Nanobody designs against small ribosomal subunit protein uS19

A proline, set in a strand between a valine and an isoleucine, marks this site on uS19, with a tyrosine just beyond it and several arginines nearby. All structures and outcomes here were computed by prediction, and real binding may differ.

Target sequence: MGRSSKKGPYIDPKLKKKIDELNRTGERRVIRTWARDCTIFPEMVGHTIAVHDGRRHVPIYITEQMVGHKLGEFAPTRTYRGHGKDAERTTRRR

Starting nanobody: QVQLQESGGGLVQAGGSLKLSCTASGLTSGYYILGWFRQIARKKREFVASINSSNGVINYLDSVKGRFIISRDDAKNTLYLQMNSLKPEDTAVYYCAAIVLDESGGELTLSEYWGQGTQVTVSS

This is the structural model for those sequences.
């Protein structure tokens, strides 16, 4: 047995459990989370997740192209100058 | 109540352009996503593009990236989709959508609102 399972992408257990429940039942409910460092996994696609941006929870509609990125990338904290850090985001309009 | 109405659909030849509009009324919070979905024939609705009202983050379906441009005019409460270099496979009914997050009394609720759709037909 090598290193812990956390040497790869981080998957938040509470969020995983909630997504699995919603997919099993077919329900579409908002999922509130603070786990900005959670990697977006395929079973999330099509859900709307409310992610905390440092001030409030903001909705994120999860698309296929987001898989592998982190939730927080799509709910950036406020800054004076933006940085384009992920390949799936476009520059925000000002 | 939130109401959405699309316009701008029509018939266009391959390689052509169309600009879709969606007027939105009743959006009173800054916590929503405006987007475009399309339905080809009898398939499930497919995500096309979105813009997040709270942070301006824009996302596109890979097959339209570089050809379609989502934008909005907050003063007019209007969402746009500029569709360039159109292909026959872009033929679909295009729907405007708003996904609204409301918080009341500490409870979050999610509401989805849809327009009635506008037909886009791209002939070869």
């Amino acid at each position: 047995m090598g290193r812990s399972s956390k040497k790869g992408p981080y998957i938040d257990p509470k969020l995983k459990k909630k997504i699995d429940e919603l997919n099993r039942t077919g329900e579409r409910r908002v999922i509130r989370t603070w786990a900005r460092d959670c990697t977006i996994f395929p079973e999330m696609v099509g859900h709307t997740i409310a992610v905390h941006d440092g001030r409030r929870h903001v909705p994120i509609y999860i698309t296929e192209q987001m898989v592998g990125h982190k939730l927080g990338e799509f709910a950036p904290t406020r800054t004076y100058r933006g940085h384009g850090k992920d390949a799936e985001r476009t520059t925000r309009r000002r | 109540q939130v109401q959405l109405q699309e316009s701008g659909g029509g018939l266009v030849q391959a390689g052509g352009s169309l600009k879709l509009s969606c007027t939105a009324s009743g959006l009173t919070s800054g916590y929503y996503i405006l987007g475009w979905f399309r339905q080809i024939a009898r398939k499930k609705r497919e995500f096309v593009a979105s813009i997040n009202s709270s942070n301006g983050v824009i996302n596109y379906l890979d097959s339209v990236k570089g050809r379609f441009i989502i934008s909005r005019d907050d003063a007019k409460n209007t969402l746009y989709l500029q569709m360039n270099s159109l292909k026959p496979e872009d033929t679909a009914v295009y729907y405007c959508a708003a996904i609204v997050l409301d918080e009341s009394g500490g409870e979050l609720t999610l509401s989805e609102y849809w327009g009635q759709g506008t037909q886009v037909t791209v002939s070869s």

Numbering runs sequentially along each chain, without an antibody scheme. At the start, the nanobody's CDR1 and CDR2 lay along target residues R56 to Y61, its framework covered target Y61, T63 and Q65, and CDR3 reached target R28, V30, R32 and T48. Changes always refer to the binder. Each design was made from and compared with the reference, the best design up to that point.

Design 1. With Y31I, I33E, I58Y and E103V, predicted affinity fell sharply. In CDR1, Y31 had hydrogen-bonded to target R56, and I33 had rested against target P59, I60 and Y61. No reliable pose emerged. A charge on that largely nonpolar patch may have been costly, though the four changes could not be separated.

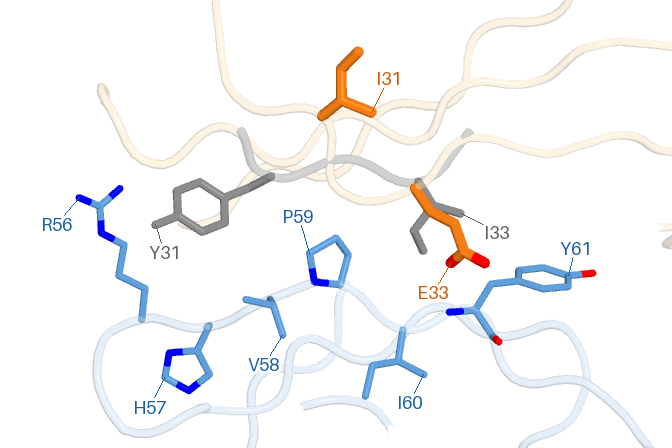
I33E and Y31I laid onto the earlier pose beside target R56 to Y61, with old side chains gray, new ones orange and target residues blue. Only one of the repeated predictions is pictured each time, with dashes for its possible hydrogen bonds; the text counts only contacts that most of the models share.

Design 2. Y31N, I33V, N52G and L101P underperformed in silico. N31 found the backbone of target H57, but G52 gave up a hydrogen bond to the backbone of target P59. Binder V33 and P101 touched only that proline, whereas L101 had also reached target V30, A50, H57 and V58.

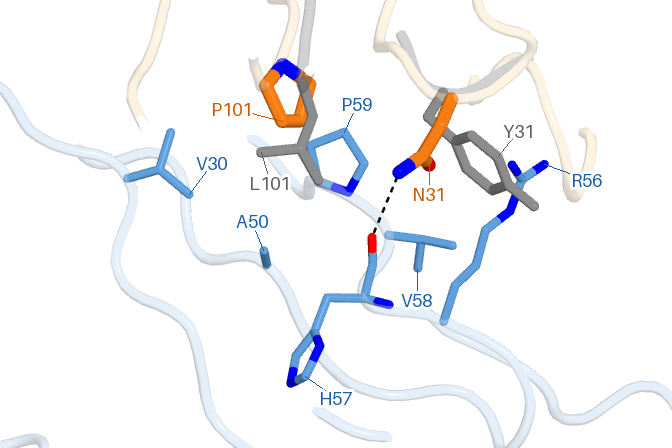
Y31N and L101P with target V30, A50 and R56 to P59.

Design 3. Y31I, I58G, I99R and E112Y brought a large decrease in predicted affinity, and the pose became uncertain. In CDR3, I99 had sat against target T48 and Y61, and E112 had paired with target R28. Adding a positive charge while removing a negative one probably suited this basic surface poorly.

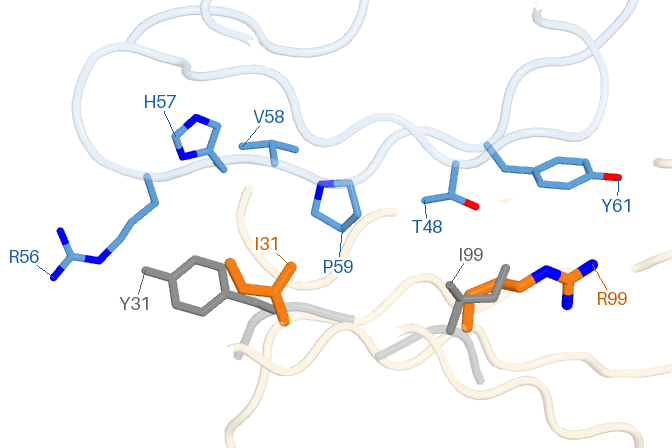
Y31I and I99R with target T48, R56 to P59 and Y61.

Design 4. The pair S54M and E103I underperformed the reference in silico. In CDR2, methionine spread over target R56, V58 and P59, where serine had only grazed V58. Position 103 made no lasting contact either way, and binder L101 lost target A50. The contacts did not clearly explain the decline.

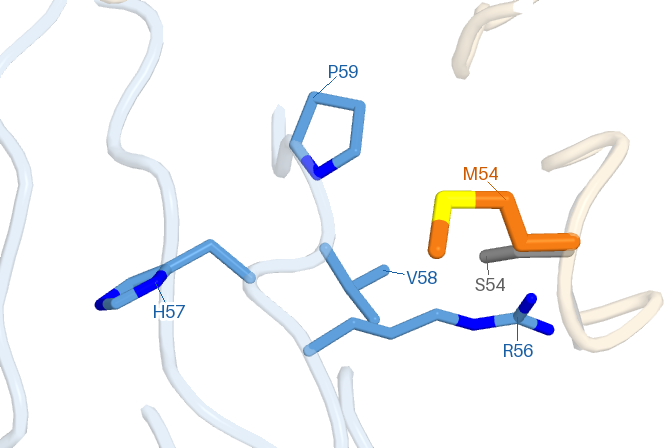
S54M beside target R56 to P59.

Design 5. G30D and V57I increased predicted affinity, and this design became the reference. The larger I57 in CDR2 kept target P76 and added F74, plausibly covering more nonpolar surface. D30 had no stable partner, although its charge may have complemented the basic target.

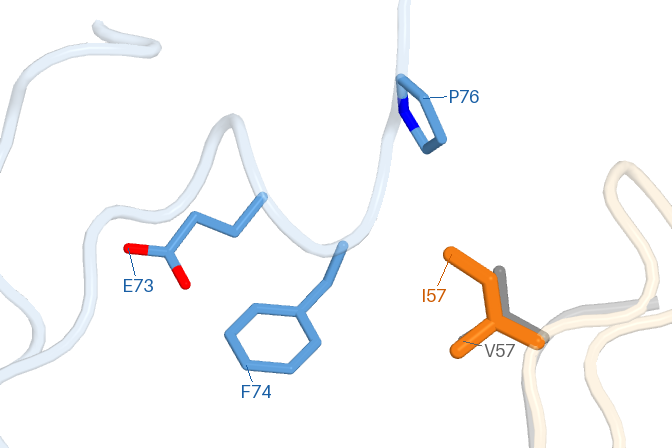
V57I with target E73, F74 and P76, the old binder laid onto the new pose.

Design 6. I33V and S54V outperformed the reference in silico and were carried forward. V54 settled against target V58, which serine had only brushed, while V33 kept target P59 but released I60 and Y61. Binder Y31 gained target P59, and binder L101 lost target V58. A compact hydrophobic side chain at 54 may have fitted better than the long methionine.

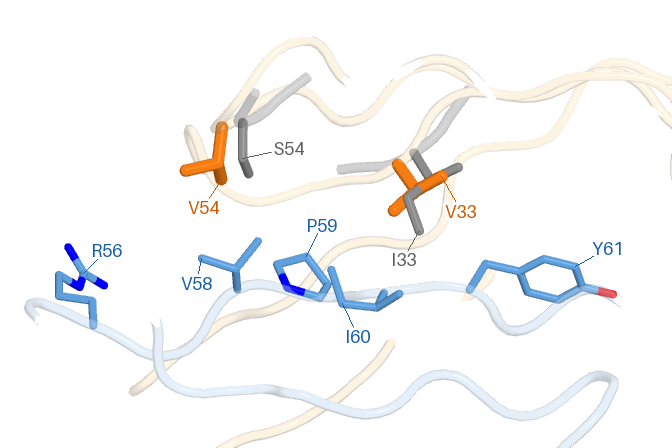
I33V and S54V with target R56 and V58 to Y61.

Design 7. Y31G with N59D left predicted affinity about level, so neither was kept. Glycine gave up most of the tyrosine's contact with target R56 and P59, while binder D59 still met target M66. Binder D30 formed a salt bridge with target R56 and binder V54 also reached it, perhaps compensating for the missing ring.

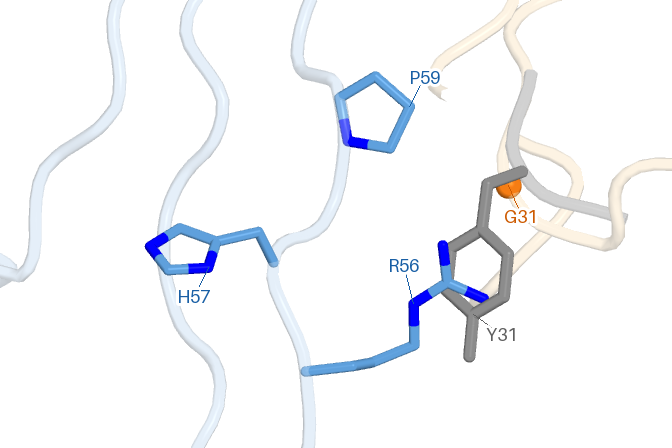
Y31G near target R56, H57 and P59.

Design 8. Predicted affinity decreased with Y32W and N52I. Either aromatic at binder position 32 only skimmed target P59. I52 leaned on target I60, but its side chain could not replace the asparagine's hydrogen bond to the backbone of target P59, the likelier source of the loss.

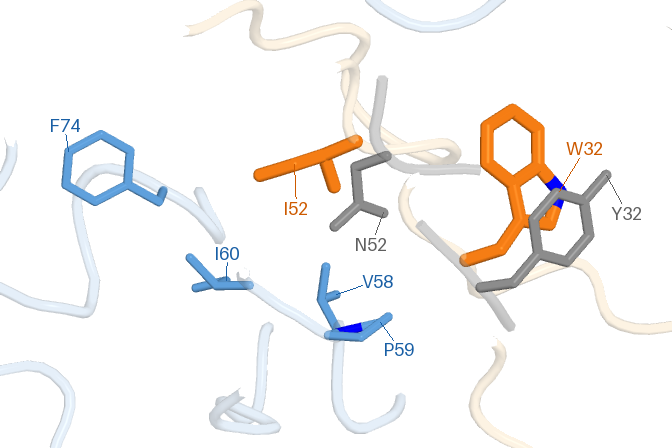
N52I and Y32W with target V58, P59, I60 and F74.

Design 9. I99H and L110F underperformed in silico. H99 hydrogen-bonded to target T48 and stayed against Y61, and F110 kept the leucine's partners, target V30 and T48. However, binder L101 lost target A50 and binder L108 lost target H57, suggesting that the rings disturbed CDR3 packing.

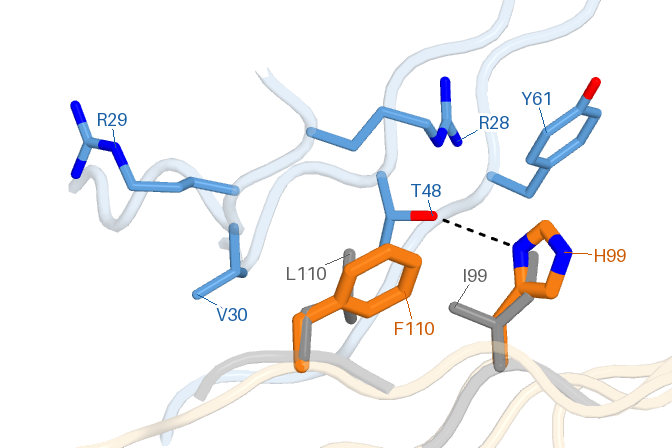
L110F and I99H with target R28 to V30, T48 and Y61.

Design 10. Combining N52V, L101F, T109W and L110I lowered predicted affinity greatly and left no dependable pose. Valine removed the side chain that bonded to the backbone of target P59. Phenylalanine may also have been too bulky where L101 had fitted among target A50, H57 and P59.

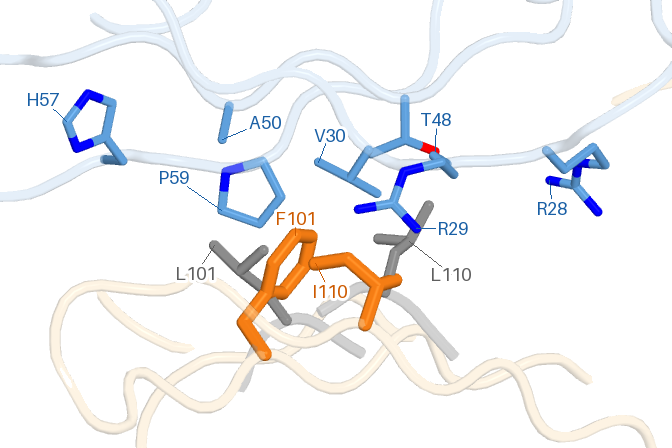
L101F and L110I with target V30, T48, A50, H57 and P59.

Design 11. N59D, L101Y, L108V and L110F underperformed by a wide margin in silico, with no convincing placement on the target. The three CDR3 leucines had together covered target V30, R32, T48, A50, H57 and P59. Reshaping them all at once probably spoiled that fit.

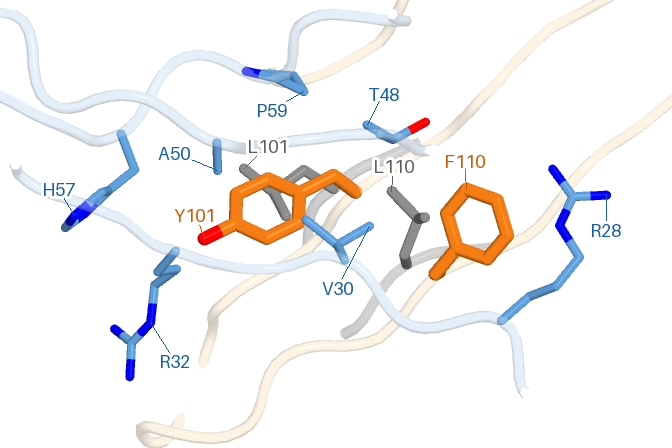
L101Y and L110F with target V30, R32, T48, A50, H57 and P59.

Design 12. Predicted affinity dropped steeply with V33T, V54S, I58P and D102T, and the complex could not be modelled confidently. Polar side chains replaced the valines that had touched target P59 and V58. Binder positions 58 and 102 had made no regular contact, though proline may have distorted the end of CDR2.

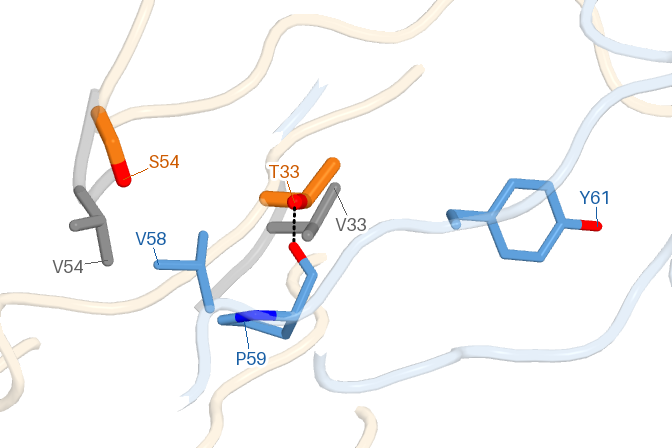
V54S and V33T with target V58, P59 and Y61.

Design 13. G56Q and I99V decreased predicted affinity. Binder position 56 stayed clear of the target, while V99 kept target T48 but no longer reached Y61. Framework D62 also lost target Q65. Reduced packing may have contributed, as may the loss of a flexible CDR2 glycine.

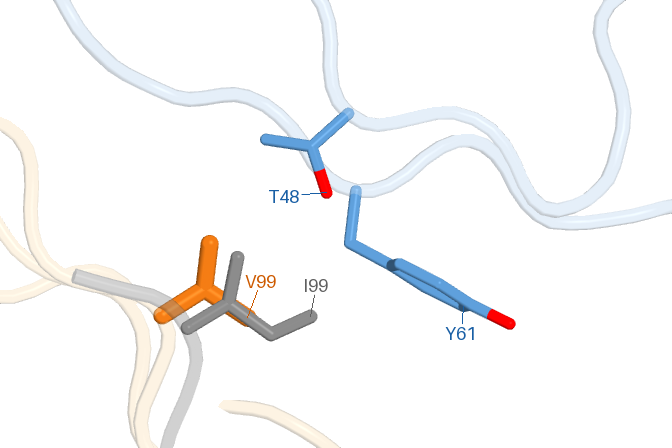
I99V with target T48 and Y61.

Design 14. S29N, Y31W, S53G and I99L outperformed the reference in silico and replaced it. W31 traded the tyrosine's packing on target R56 and P59 for a hydrogen bond to the backbone of target H57, and binder D30 and V54 engaged target R56. L99 held target Y61 but not T48, while binder N29 and G53 had no steady partners. Two CDR3 contacts, with target A50 and H57, disappeared, so the gain may have come from CDR1.

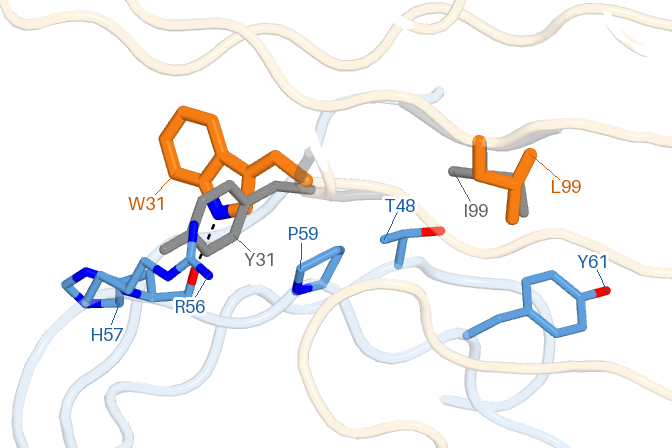
Y31W and I99L with target T48, R56, H57, P59 and Y61.

Design 15. L101P and L110I performed on a par with the reference in silico and were not adopted. P101 kept target P59 but lost V30. I110 retained target V30 and T48, and added packing and a backbone hydrogen bond with R28. New bonds from binder E107 to target R29 and from the L108 backbone to target V30 likewise brought no net gain.

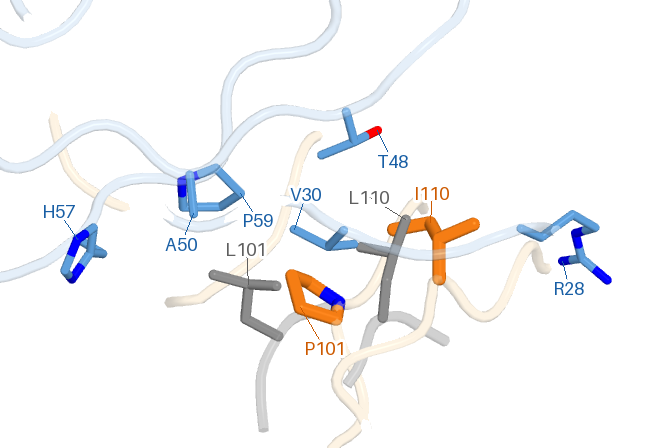
L110I and L101P with target R28, V30, T48, A50, H57 and P59.

Design 16. After L99A and L108Y, predicted affinity was essentially unchanged, and the reference stood. Alanine gave up target Y61. Y108 kept target R32, added A50 and H57, and hydrogen-bonded to the histidine, while binder E103 lost its salt bridge to target R32. Gains and losses may have cancelled.

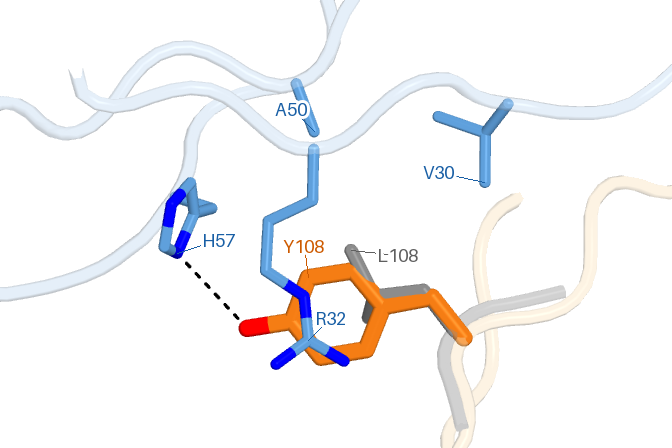
L108Y with target V30, R32, A50 and H57.

Design 17. V33L and E107D caused a large decrease in predicted affinity. The pose shifted, with L33 meeting target Y61 instead of P59, and the binder lost its links from D30, W31 and N59 to target R56, H57 and M66, respectively. E107 had only grazed target R32, so the leucine's shape was the likelier cause.

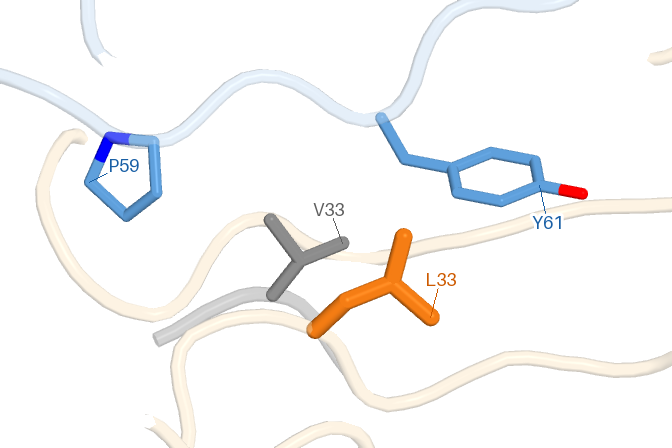
V33L with target P59 and Y61.

Design 14 was the best overall, with a confidently modelled interface and predicted affinity far above the start. It carried S29N, G30D, Y31W, I33V, S53G, S54V, V57I and I99L.

Final nanobody: QVQLQESGGGLVQAGGSLKLSCTASGLTNDWYVLGWFRQIARKKREFVASINGVNGIINYLDSVKGRFIISRDDAKNTLYLQMNSLKPEDTAVYYCAALVLDESGGELTLSEYWGQGTQVTVSS

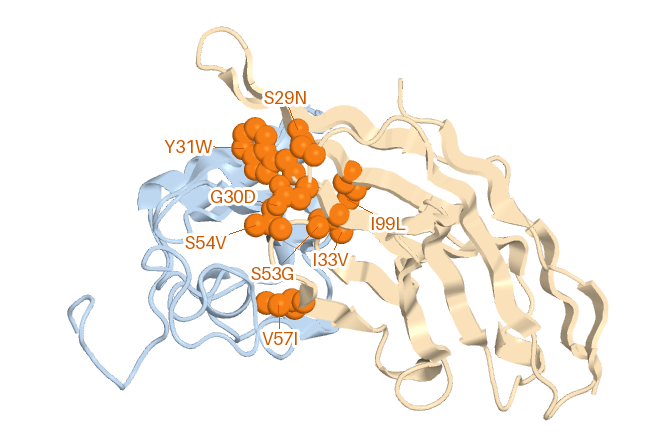
The final complex, with the target pale blue, the binder pale orange and side chains that differ from the start as orange spheres.

No change was tested alone, so the preferences are inferences. The predictions favor a binder that follows the target strand around P59, with compact hydrophobic side chains at binder positions 33 and 54 and backbone hydrogen bonds from W31 and N52. Every design that replaced N52 underperformed in silico. They also favor binder I57 against target F74 and P76, and L99 with framework F37 and F47 around target Y61.

At the edges, the modelled interface pairs binder D30, E103 and E112 with target R56, R32 and R28. Leucines suit binder positions 101, 108 and 110, although P101 with I110, and Y108 with A99, were tolerated. The predictions argue against aromatic rings at 101 or 110, arginine at 99, and leucine or polar side chains at 33, and extra contacts alone did not reliably raise predicted affinity.